# Binding a MoaD/ThiS family protein: a minibinder and its variants

The target is a MoaD/ThiS family protein from Haloferacales.

Target sequence: MDVDVRCYGEVAAAVGEREVSLALDADATLGDVVAKLGVGERAFSGGLVVMVNGRHAGAEDGLEDGDTVALSQAPMRE

Starting binder: SNSSEKLEKELAVLKSPRFDIVMEFIDDIFAIKKPVDVPSVTSFISSHAANFFSLALKKVINKLRKLRKKSSGRFDPLVESVESELLKMINQ

All structures and binding outcomes described here were computed, and none was measured experimentally.

## D28H+P35R+S47N

D28H+P35R+S47N greatly weakened predicted affinity relative to the starting binder, the first template. In that template, Asp28 of helix 2 formed a salt bridge with target Arg6 and a hydrogen bond with target Tyr8. Binder Pro35 grazed target Asn53, and binder Ser47 rested on target Pro75. The variant could not be placed reliably on the target, so its contacts were unknown. Losing the carboxylate was a plausible cause, though not an isolated one.

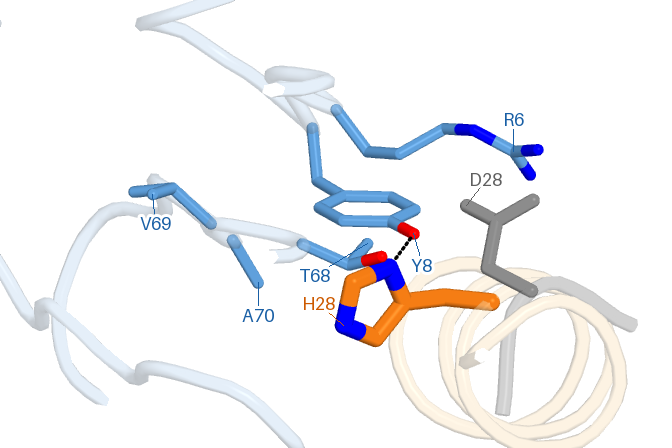
D28H near target Arg6 and Tyr8, with the old side chain gray, the new one orange and target residues blue. The close-ups each come from a single predicted structure, whose polar contacts are dashed; the discussion ignores those that don't recur across predictions.

## F25V+K34R+S47G

F25V+K34R+S47G sharply reduced modelled binding. Binder Phe25 had covered target Tyr8 and Met51, whereas the smaller valine reached only Tyr8. In the loop after helix 2, Arg34 kept the lysine's salt bridges to target Glu64 and Asp67 but lost its contact with Gly66. Binder Gly47 exchanged packing on target Pro75 for backbone hydrogen bonds to Met76 and Arg77. Reduced hydrophobic burial, or a flexible glycine in helix 3, may have outweighed these new bonds.

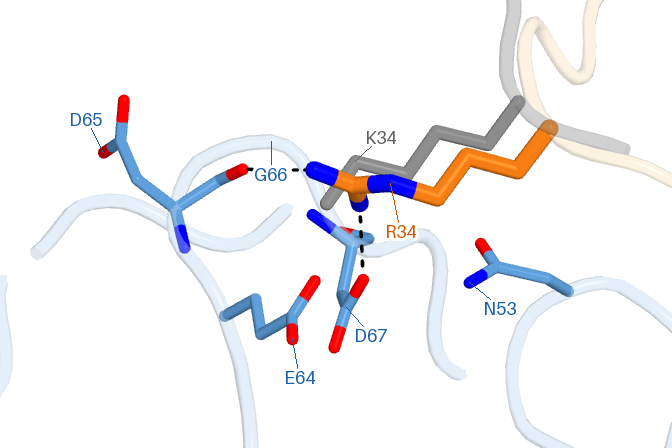
K34R beside target Asn53, Glu64, Asp65 and Asp67.

## I29V+I32V+V41A

With I29V+I32V+V41A, the binder underperformed the template in predicted binding. Each change trimmed a hydrophobic side chain. Val29 lost a marginal contact with target Gly54, Val32 still lay against target Asn53 and Thr68, and Ala41 replaced packing on Gly54 with a backbone hydrogen bond. Looser packing was possible, but the contacts singled out no cause.

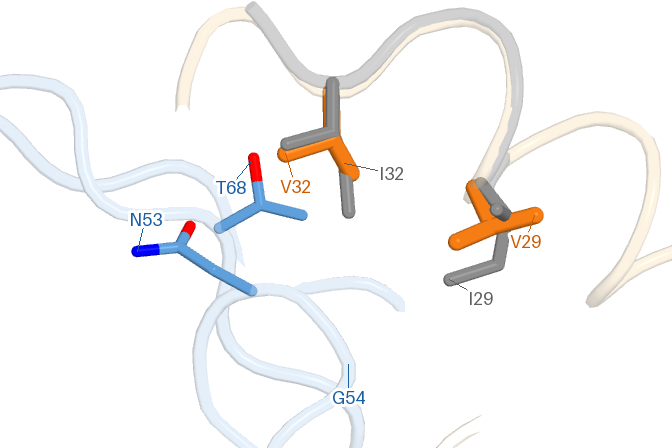
I32V and I29V with target Asn53, Gly54 and Thr68.

## S40K+N51S

S40K+N51S was predicted to be strongly affinity-reducing. Ser40, in binder helix 3, had touched target Arg55 and His56, and lysine retained only Arg55. Binder Ser51 merely brushed target Glu78, where asparagine had made no lasting contact. A positive charge beside the target's arginine seemed the likelier liability.

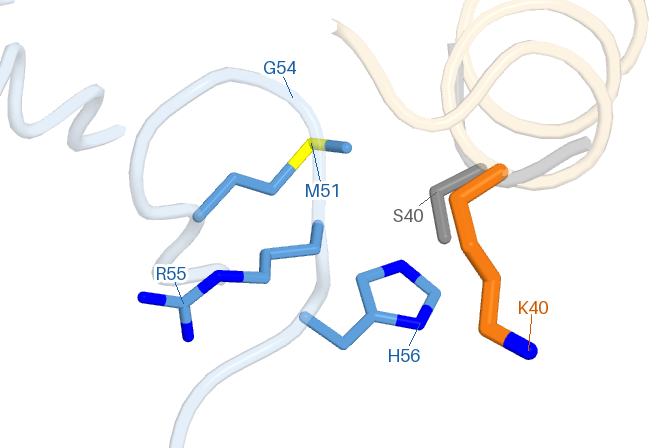
S40K next to target Arg55 and His56.

## F25E+D28N

After F25E+D28N, the complex was expected to form far less readily. Binder Glu25 stayed against target Tyr8 but lost Met51, and it brought charge to a hydrophobic contact. Binder Asn28 hydrogen-bonded to target Arg6 and Tyr8 but, being neutral, could not maintain the salt bridge. Either loss could have accounted for the decline.

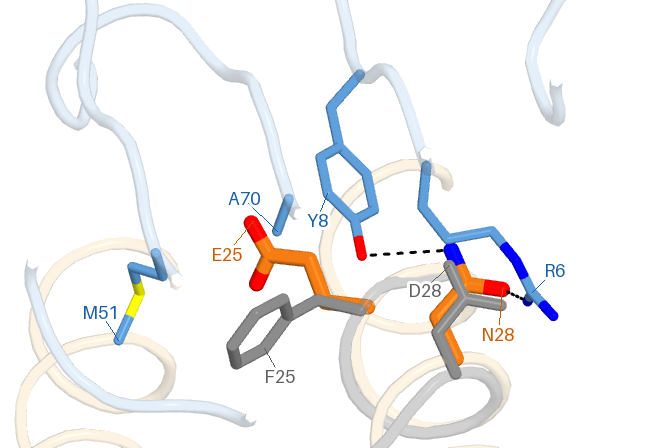
D28N and F25E facing target Arg6, Tyr8 and Met51.

## E24Q+H48W

E24Q+H48W appeared to help binding in the prediction. Binder His48 had touched only target Pro75, while tryptophan spread across Gln73, Ala74 and Pro75. Binder Gln24 remained on target Tyr8 and Arg18, with a hydrogen bond to the arginine replacing a salt bridge. A few neighboring contacts lapsed, including that of binder Phe44 with target Val49. The broad indole ring offered an attractive explanation for the gain, although the changes were never separated. This variant became the template.

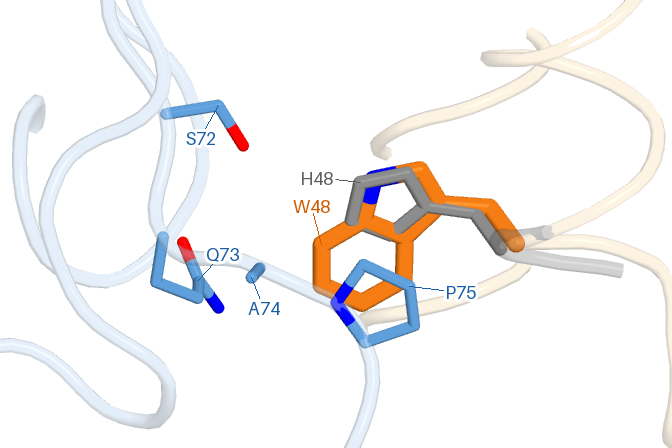
H48W alongside target Gln73, Ala74 and Pro75.

## K9R+P17Q

K9R+P17Q left predicted affinity about where it was. Binder position 9, in helix 1, made no steady target contact with either side chain. Binder Gln17, unlike the proline, packed against target Gly9 and hydrogen-bonded to Gln73. These added contacts brought no evident benefit, and the template was retained.

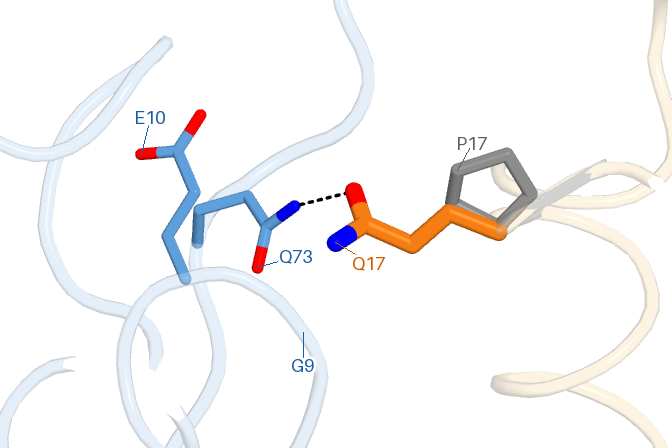
P17Q near target Gly9, Glu10 and Gln73.

## P17Q+S40D+F53G

P17Q+S40D+F53G improved modelled binding. Binder Gln17 again reached target Gly9 and Gln73, while binder position 53 stayed off the interface. Ser40 in the template had touched only target Arg55. Aspartate also packed against His56 and hydrogen-bonded to its backbone, and its negative charge presumably suited the nearby arginine, although no salt bridge appeared.

Because P17Q had been neutral alongside K9R, S40D was the most plausible contributor, but an indirect effect of F53G could not be excluded. All three changes passed into the new template.

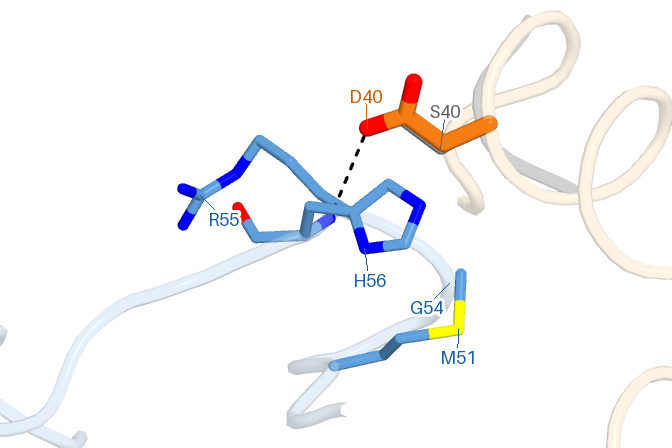
S40D with target Gly54, Arg55 and His56.

## Q17R+D37I

With Q17R+D37I, predicted binding fell below that of the template. Binder Arg17 lost both of the glutamine's contacts. In the binder's loop, Ile37 still lay against target Arg55, but the backbone hydrogen bond to target Asn53 disappeared. Removing a negative charge near Arg55 may also have cost binding.

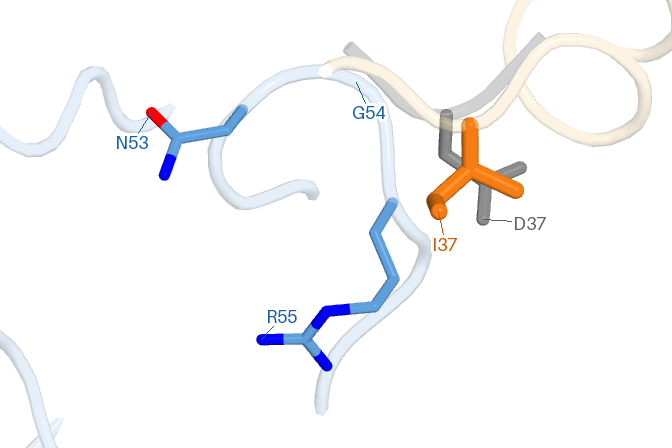
D37I beside target Asn53, Gly54 and Arg55.

## N2S+P39A+S46T

N2S+P39A+S46T was affinity-neutral in the prediction. None of these binder positions contacted the target steadily, before or after. The backbone hydrogen bond between binder Asp37 and target Asn53 lapsed here too, as binder Val36 settled against Asn53, suggesting that this bond was dispensable.

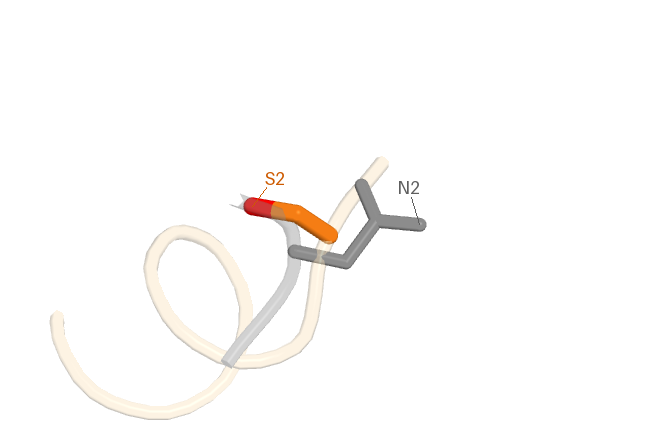
N2S, with no target residue close enough to be drawn.

## I29M+I32V+K34W

I29M+I32V+K34W was expected to make the complex form much less readily. Binder Lys34 had bridged target Glu64 and Asp67 and hydrogen-bonded to the backbone of Asp65. Tryptophan gave up all of this, packing instead on target Asn53 and Thr68. Binder Val32 lost Asn53, Met29 made no stable contact, and Gln17 disengaged. Leaving the target's acidic loop without a positive partner probably contributed to the fall.

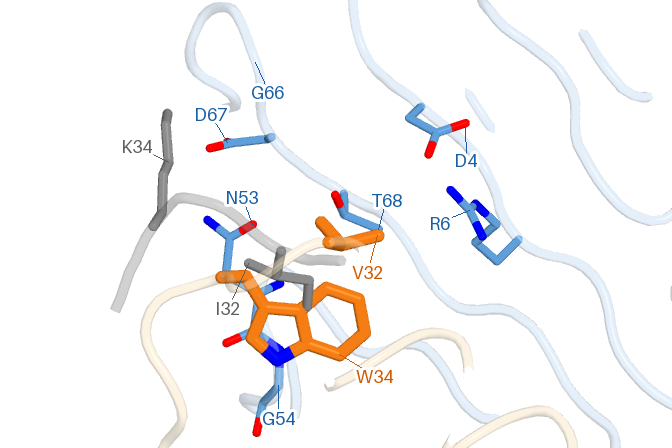
K34W and I32V near target Asn53, Asp67 and Thr68.

## V41T+S84A

V41T+S84A seemed neutral for predicted binding. Binder Val41 had packed on target Gly54, whereas the similarly shaped threonine hydrogen-bonded to that residue's backbone. The polar interaction apparently made an even trade for the nonpolar one. Binder position 84, in helix 5, remained away from the target.

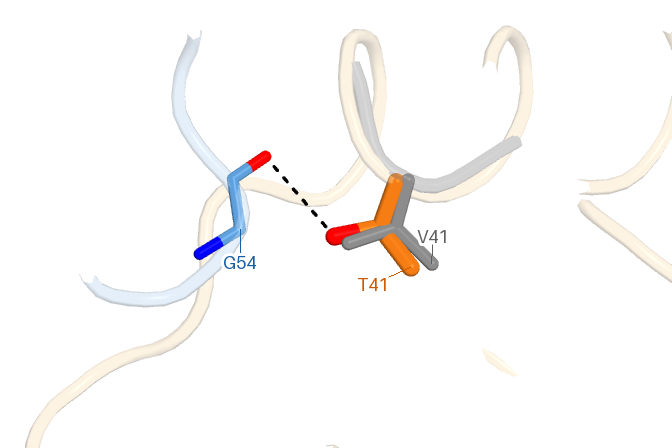
V41T against target Gly54.

## K9R+V41T

K9R+V41T likewise left computed affinity essentially unchanged. Binder Arg9 found no target partner, and Thr41 repeated its hydrogen bonds to target Gly54. This supported the view that position 41 tolerated either valine or threonine. The template kept valine.

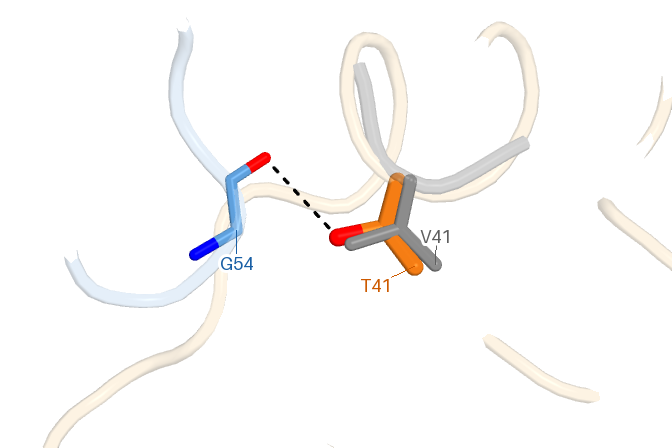
V41T and its target neighbor, Gly54.

## I29V+D40H+A50S

I29V+D40H+A50S reduced modelled binding. Binder His40 still touched target His56 but lost the hydrogen bond to its backbone and the contact with Arg55. Binder Val29 and Ser50 shed faint contacts with target Gly54 and Glu78, respectively. The result fitted a preference for aspartate at position 40, though I29V had also featured in an earlier decline.

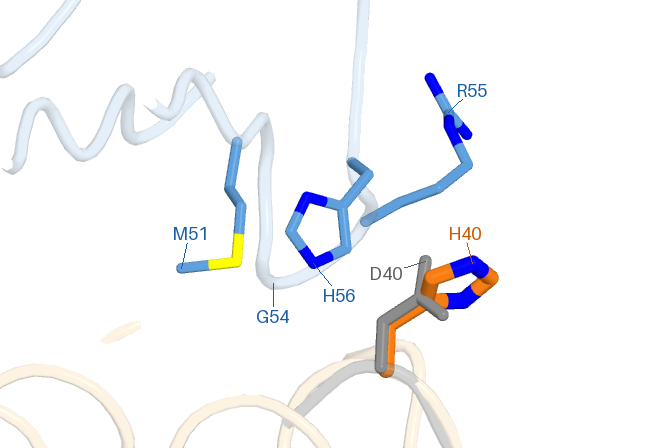
D40H near target Arg55 and His56.

## D28Y+D40N

With D28Y+D40N, the binder fell far short of the template in predicted affinity. Binder Tyr28 made extensive contacts, reaching target Met51, Thr68, Val69 and Ala70 and forming hydrogen bonds to the target's backbone, but the Arg6 salt bridge was gone. Binder Asn40 left target Arg55 and His56 for the backbone of Gly54.

The whole binder shifted, pulling Gln17 away and taking Ile21 off target Tyr8. The tyrosine's added contacts apparently could not repay this displacement and the loss of two carboxylates.

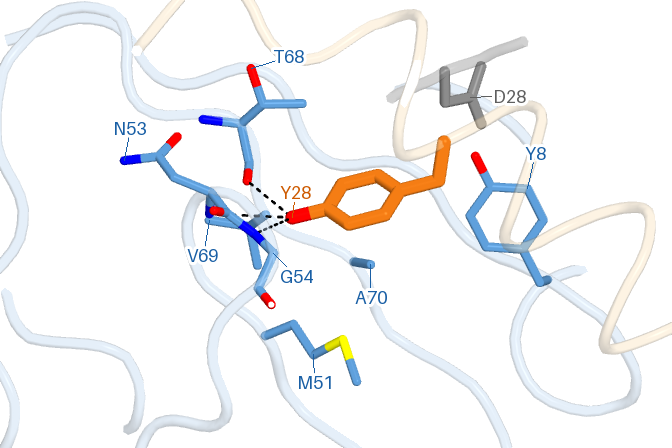
D28Y among target Tyr8, Met51, Thr68 and Ala70.

## I21K+D28H+V36L

I21K+D28H+V36L was predicted to be severely affinity-reducing, and no trustworthy binding arrangement emerged. In the template, Ile21 had packed on target Tyr8 and Gly9, Asp28 had paired with target Arg6, and Val36 had skimmed target Asn53. Lysine probably suited the nonpolar contact poorly. Both variants carrying D28H lacked a reliable placement, which cast further suspicion on that change.

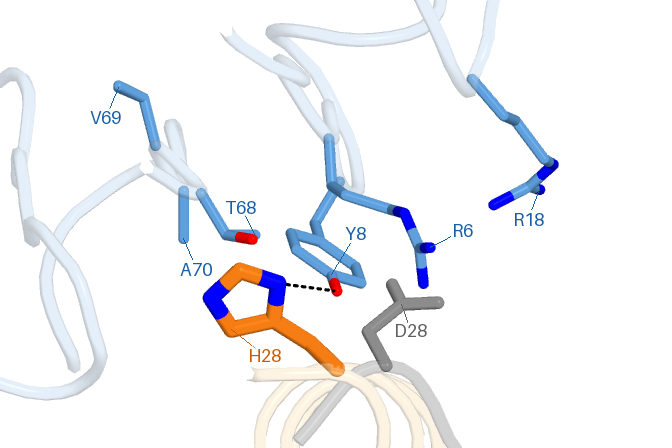
D28H opposite target Arg6 and Tyr8.

## The resulting design

The best design overall carried P17Q+E24Q+S40D+H48W+F53G. It was predicted to bind better than the starting binder, through a confidently modelled interface.

Final binder: SNSSEKLEKELAVLKSQRFDIVMQFIDDIFAIKKPVDVPDVTSFISSWAANFGSLALKKVINKLRKLRKKSSGRFDPLVESVESELLKMINQ

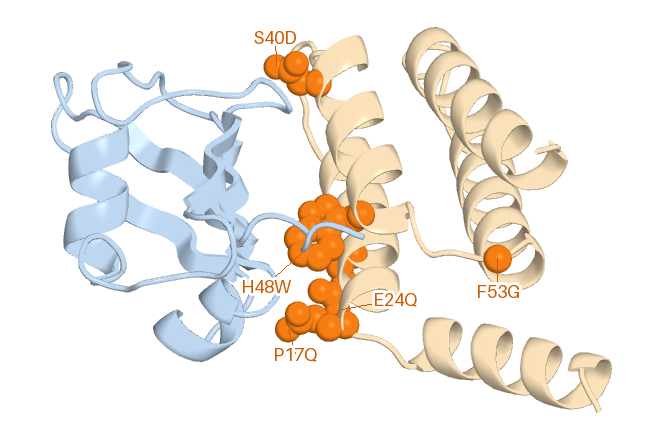
The whole complex, with the target pale blue, the binder pale orange and side chains that differ from the start as orange spheres.

## What the predictions favored

On binder helix 2, the predictions favored hydrophobic Ile21 and aromatic Phe25 around target Tyr8, with Phe25 extending to Met51. Beside them, they favored a short acidic side chain at position 28, paired with target Arg6. Every variant replacing Asp28 fared far worse, although each carried other changes. Binder Gln24 supplied a hydrogen bond to target Arg18, and Gln17 added one to Gln73 without a clear benefit of its own.

In the following loop, the favored arrangement had Ile32 on target Asn53 and Thr68, a positive Lys34 facing Glu64 and Asp67, and Asp37 beside Arg55. On helix 3, it had aspartate at position 40 against target Arg55 and His56, valine or threonine at 41 over Gly54, and a broad aromatic ring at 48 along Gln73 to Pro75. Binder Phe44 covered target Met51 and Ser72 but was never varied.

The predictions argued against removing the charges at binder positions 28 and 34, placing positive charge near target Arg55, and shrinking or charging the hydrophobic residues around target Tyr8. Since changes always came in groups, these preferences remained inferences. Together they suggested that this target rewarded complementary charge and close packing more than added contacts alone.